Student: An isoleucine on a target loop touches three aromatic side chains of the starting binder. The target is the FAD-binding domain of Emericella nidulans nitrate reductase [NADPH].

Target sequence: KAWTKATLTKKTSVSSDTHIFTLSLEHPSQALGLPTGQHLMLKTPDPKSSSSGSIIRSYTPISPSDQLGMVDILIKIYAETPSIPGGKMTTALDTLPLGSVIECKGPTGRFEYL

Starting minibinder: SRLSPAERRRAERRLLELLGGDRARVERLRRAPAGEYLARFASWQADPEQQRDIVESVLRDMQ

A model of the two together, with the target as the first chain:
């Protein structure tokens, strides 16, 4: 249950503000072992911090749980408006160039074994 | 792998609820290139606010 490094290799737009972020795992035969419906935690550096602060949020992957070497996460970007602060994680993800390293950890959330 | 029949039924029910019973919009969404991803998301995501936000974003761009 330690943080695992993954690389952002692809960003596929499904709408103007919603994208699939493809994260490649360190090894092509690696699987996260995340049961369907469980959450994956993502950790990225806070781009607005002058120190080494980080942002952590949970997402449910949309790739199959037995997918090897990669994971897909569907994320809507919540841009900042004058009256509403933007989503810290989603805006940070939106600014990351391809090739950036993101840390992930799972599973989190409730799930029944049936 | 593909959605199970149970997951597909749950996704359809959820999408229909989110779209106010509008079957035409549910069918358009289902046939869109992103339809499979949205069905997976709707069947697995428990947060209805996030479900609505993403479904509405995709439908808005299909106009």
């Amino acid at each position: 249950k330690a943080w695992t490094k993954a690389t952002l290799t692809k960003k596929t737009s499904v709408s103007s503000d919603t994208h699939i972020f493809t994260l490649s795992l360190e090894h092509p035969s690696q699987a996260l072992g995340l049961p369907t419906g469980q959450h994956l935690m993502l950790k990225t550096p806070d781009p607005k911090s002058s120190s080494s602060g980080s942002i952590i949020r949970s997402y449910t992957p949309i790739s199959p749980s037995d997918q090897l070497g990669m994971v897909d996460i569907l994320i809507k970007i919540y841009a900042e408006t004058p009256s509403i602060p933007g989503g810290k994680m989603t805006t940070a993800l939106d600014t990351l160039p391809l090739g950036s390293v993101i840390e992930c950890k799972g599973p989190t959330g409730r799930f029944e074994y049936l | 792998s593909r959605l199970s029949p149970a997951e597909r039924r749950r996704a359809e029910r959820r999408l229909l609820e989110l779209l106010g019973g509008d079957r035409a919009r549910v069918e358009r969404l289902r046939r869109a290139p992103a339809g499979e991803y949205l069905a997976r998301f709707a069947s697995w995501q428990a947060d209805p606010e996030q479900q609505r936000d993403i479904v509405e974003s995709v439908l808005r761009d299909m106009q």

Tutor: That is target I62, met by binder Y37, F41 and W44. All structures and binding effects here are computed, not measured.

Student: What does the replacement D61L do in binder helix 4?

Tutor: Predicted affinity decreases sharply. The aspartate touches target S15 and hydrogen-bonds to the side chain and backbone of S16. Leucine cannot make those bonds, which may be why the binder has no reliable placement.

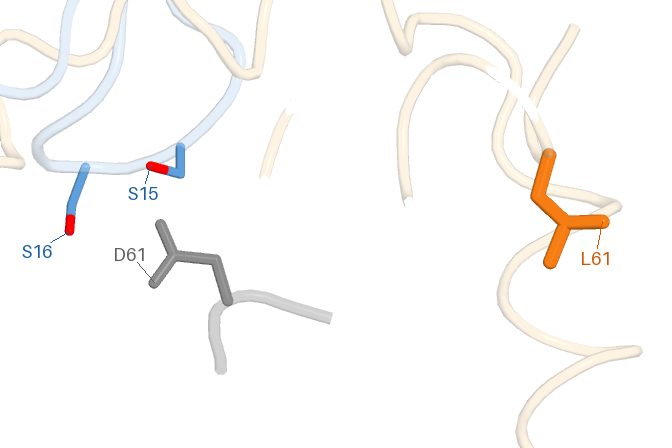
D61L laid onto the earlier pose near target S15 and S16, with the old side chain gray, the new one orange and target residues blue. In every panel, a dashed line is a polar contact in that particular model; the discussion ignores those that don't recur across predictions.

Student: What about R30A+R40I+W44R?

Tutor: The modelled interface improves, giving the best design so far. In helix 3, I40 rests against target I62, which R40 only grazes. In the following loop, tryptophan's contacts with target T36, P61 and I62 give way to an arginine that lies against T60 and I62 and hydrogen-bonds to the backbone of P61, I62 and S63. Binder position 30 has no lasting contact either way. No single replacement can take the credit.

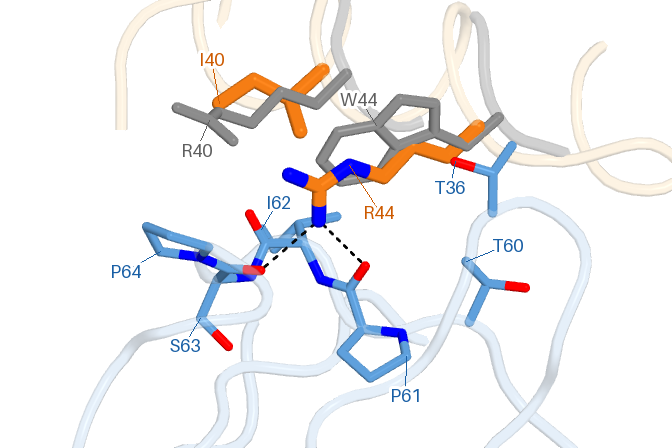
W44R and R40I beside target T36 and the loop from T60 to P64.

Student: And V58H, in helix 4?

Tutor: It ranks lower. Valine only brushes target V14 and S15. Histidine bonds to the V14 backbone, but binder S57 loses its hydrogen bonds to target S15 and T18, perhaps displaced by the larger ring.

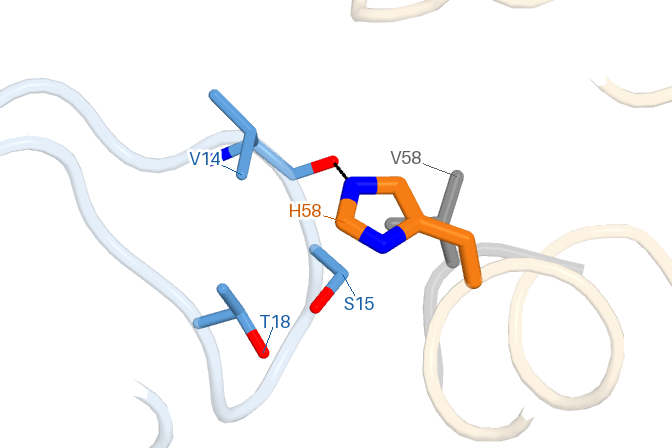
V58H with target V14, S15 and T18.

Student: How does L38H fare, in helix 3?

Tutor: It is predicted to destabilize the complex severely. Leucine hardly reaches target L74, yet the variant has no dependable pose. So light a contact explains little; leucine may support the binder's own fold.

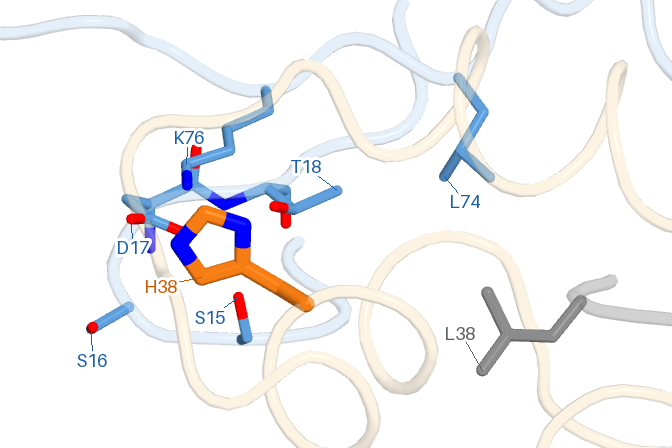
L38H laid onto the earlier pose, with target T18, L74 and K76.

Student: What comes of S1M+R44N+I54L?

Tutor: Predicted affinity decreases. The binder's N-terminal M1 gains contact with target I62 and S63, and L54 in helix 4 adds target I75. However, the shorter N44 keeps only target T60 and the P61 backbone bond, binder F41 leaves target I62, and binder S57 loses its bonds to target S15 and T18. The causes cannot be separated.

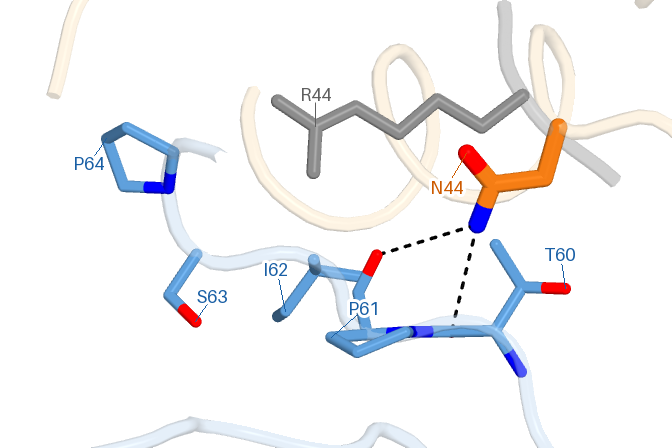
R44N beside target T60, P61, I62 and S63.

Student: And R23P+G35F, in helices 2 and 3?

Tutor: This ranks higher and becomes the best design so far. Neither position touches the target consistently, before or after, so contacts do not explain the gain.

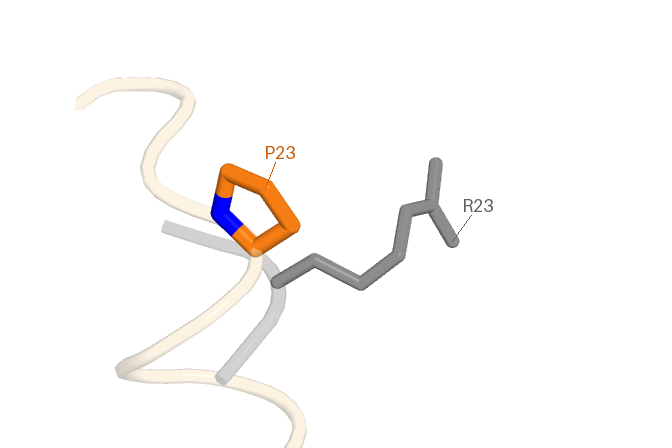
R23P, with no target residue close enough to draw.

Student: What happens with A32L+I40R+I54V?

Tutor: The modelled interface deteriorates. Binder loop position 32 makes no stable contact, while R40 still touches target I62 and adds a bond to its backbone. The smaller V54 only skims target T18, L74 and K76. Binder S57 loses its bond to target T18, and binder R60 its salt bridge to target D17.

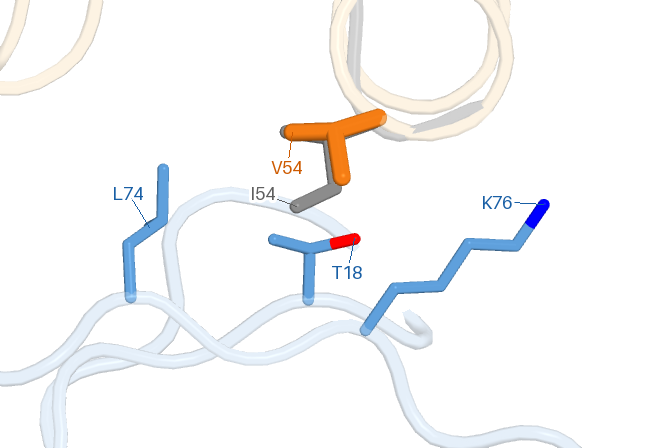
I54V with target T18, L74 and K76.

Student: How about R2W+D61N?

Tutor: It ranks far lower. Binder R2 normally leans on target P64, but this variant cannot be placed with confidence. Given the D61L trial, target S16 may favor a charged acceptor over even a similar amide, though the tryptophan could also be responsible.

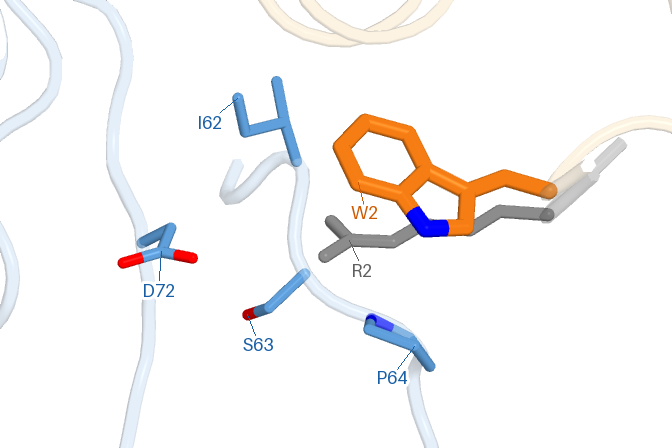
R2W laid onto the earlier pose near target I62, S63, P64 and D72.

Student: And R44M+I54V?

Tutor: Predicted affinity is about unchanged. Methionine stays against target T60 and I62 without arginine's backbone bonds, and valine here holds contact with target T18, L74 and K76. Binder S57 and R60 lose the same bonds as in A32L+I40R+I54V, so those losses alone probably do not explain that decline. Giving up the nonpolar I40 may have contributed there.

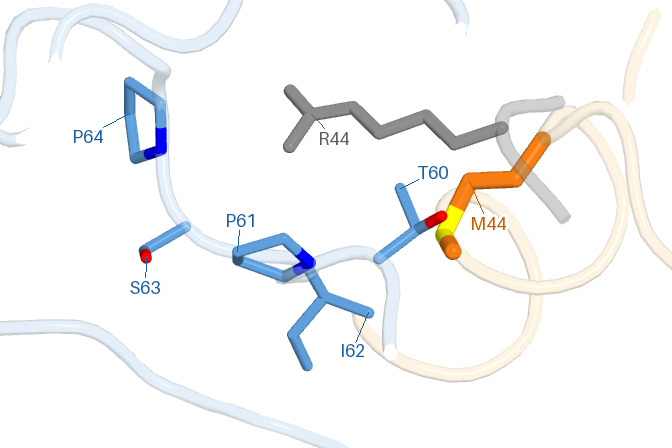
R44M beside target T60, P61, I62 and S63.

Student: What does F41M do, in helix 3?

Tutor: It is predicted to stabilize the complex and joins the best design so far. Phenylalanine touches target I62 and L74, methionine only L74. Binder Q45 gains a backbone hydrogen bond to target T60, while binder I54 loses contact with target K76. A flexible side chain may let the neighboring loop settle better than a rigid ring does.

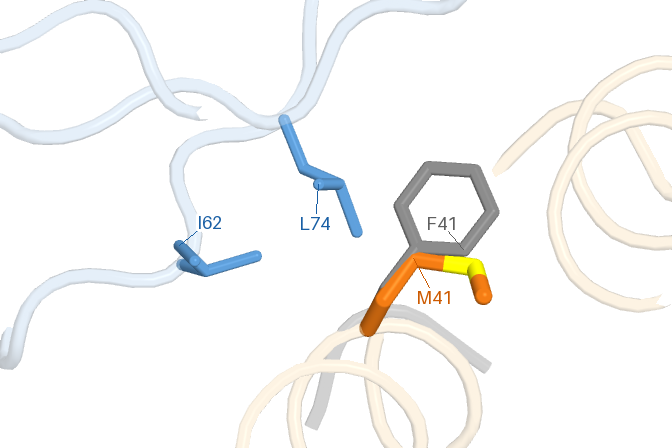
F41M with target I62 and L74.

Student: And A34L, in the loop before helix 3?

Tutor: It ranks about level and is not kept. Both side chains rest on target V14, and the extra carbons find no new partner.

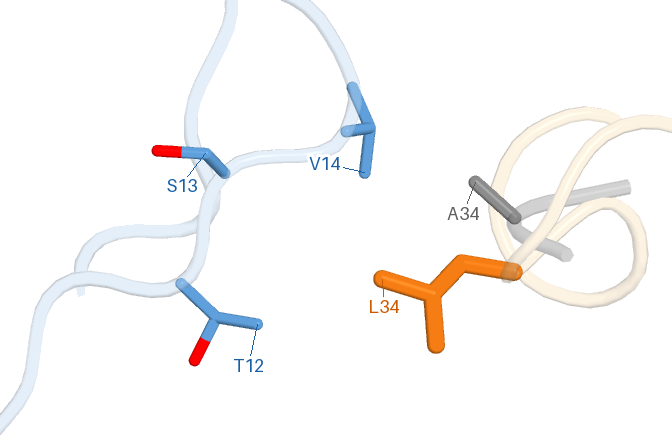
A34L near target T12, S13 and V14.

Student: What about D53I+R60N, both in helix 4?

Tutor: Predicted affinity decreases steeply. Isoleucine still touches target K76 but loses aspartate's hydrogen bond to Y78, and neutral asparagine gives up the salt bridge to target D17. Binder Q50 picks up target Y78, but binder Q45 and S57 lose their bonds to target T60 and T18, respectively. This polar patch seems to favor at least one of the original charges.

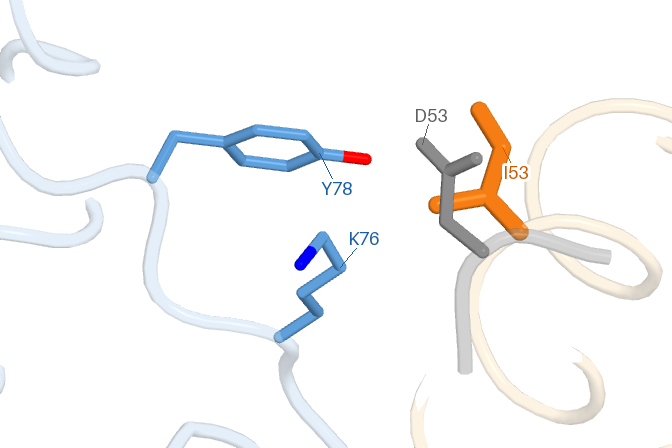
D53I with target K76 and Y78.

Student: How does Y37V+A46Y+D53Y turn out?

Tutor: The modelled interface deteriorates badly, leaving no trustworthy pose. In helix 3, valine replaces a ring that covers target I20 and I62. Bulky tyrosines replace a loop alanine near target T60 and the aspartate bonded to target Y78. Any of these could be the cause.

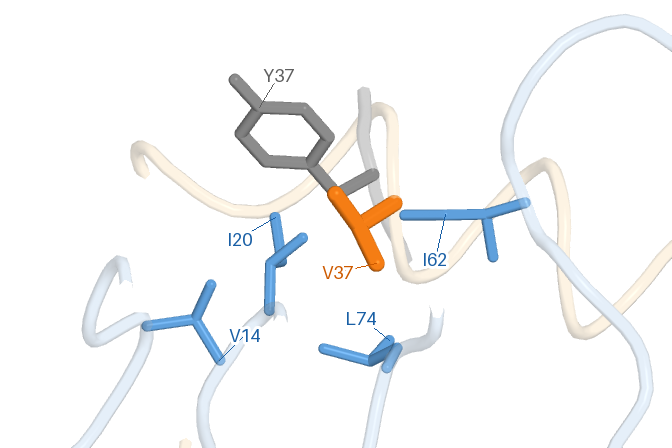
Y37V laid onto the earlier pose near target V14, I20, I62 and L74.

Student: And I54Y?

Tutor: It ranks far lower. Tyrosine keeps isoleucine's contacts with target T18 and L74, adds I75 and K76, and bonds to the backbone of L74 and K76. Meanwhile, binder Q45 loses its bond to target T60. Fitting the ring may shift the binder, so added contacts need not mean a better fit.

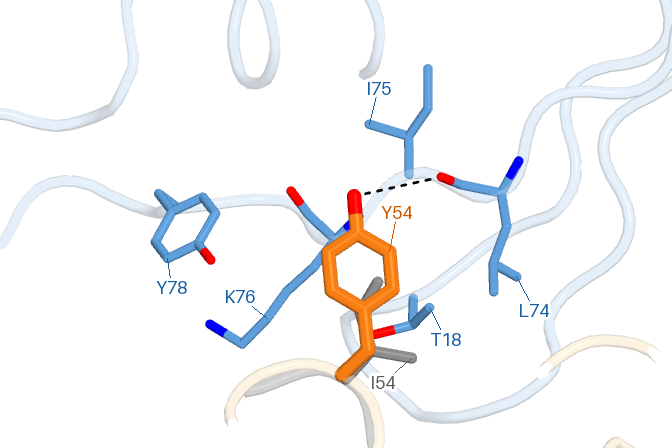
I54Y with target T18, L74, I75 and K76.

Student: What does R44Y+D61L give?

Tutor: The pair is predicted to destabilize the complex strongly, and no clear docking emerges. It removes the arginine bonded to target P61 and S63 and the aspartate bonded to target S16. D61L alone has a similar effect on the starting design, so tyrosine need not be to blame.

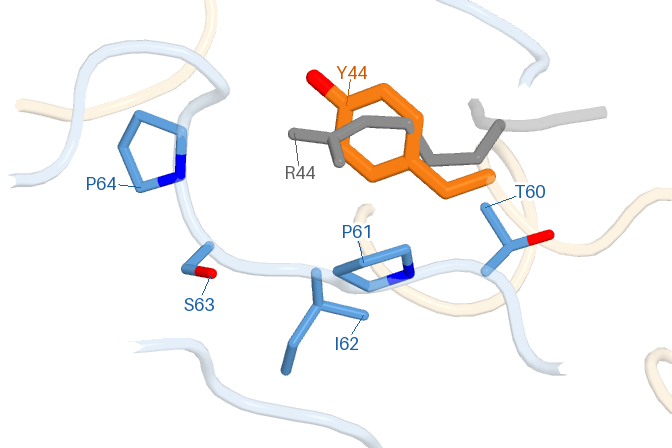
R44Y laid onto the earlier pose beside target T60, P61, I62 and S63.

Student: And R44K?

Tutor: Predicted affinity holds about steady, and arginine stays. Lysine touches only target T60, losing I62 and the backbone bonds to P61 and S63, and binder Q45 loses its bond too. Those bonds therefore seem dispensable, which also cautions against explaining F41M or I54Y through Q45 alone.

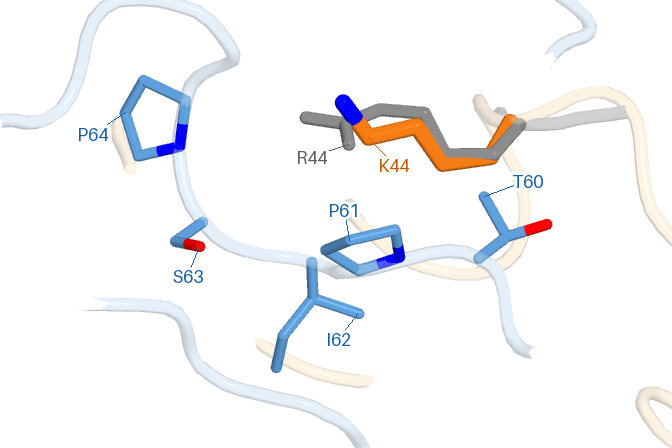
R44K beside target T60, P61, I62 and S63.

Student: Which design is best overall?

Tutor: The one carrying R23P+R30A+G35F+R40I+F41M+W44R, which ranks far higher than the start and has a confidently predicted interface.

Final sequence: SRLSPAERRRAERRLLELLGGDPARVERLARAPAFEYLAIMASRQADPEQQRDIVESVLRDMQ

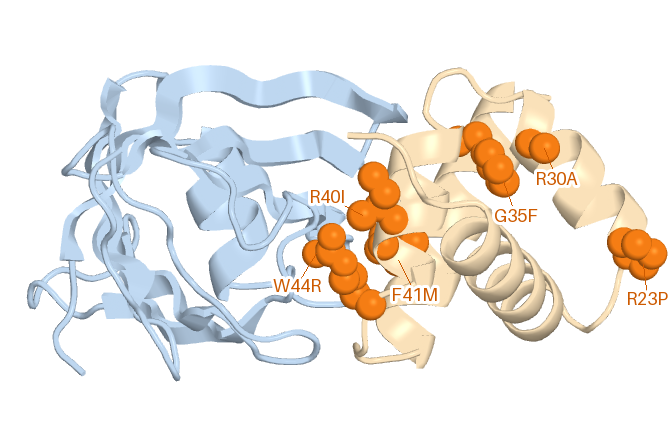
The whole final complex, with the target pale blue, the binder pale orange and side chains that differ from the start as orange spheres.

Student: So what does this target want from a binder?

Tutor: The predictions favor a nonpolar center: binder Y37 and I40 on target I62, a flexible M41 on target L74, and a modest aliphatic residue such as I54 against target T18 and L74. Alanine is enough at binder position 34. Position 44 suits a long, flexible side chain beside target T60, with lysine doing about as well as arginine.

Along helix 4 they favor matched polar groups: binder D53 for target Y78, S57 for target S15, D17 and T18, R60 for target D17, and especially D61 for target S16. They argue against leucine at binder position 61, removing the charges at 53 and 60 together, tyrosine at 54, and histidine at 38 or 58.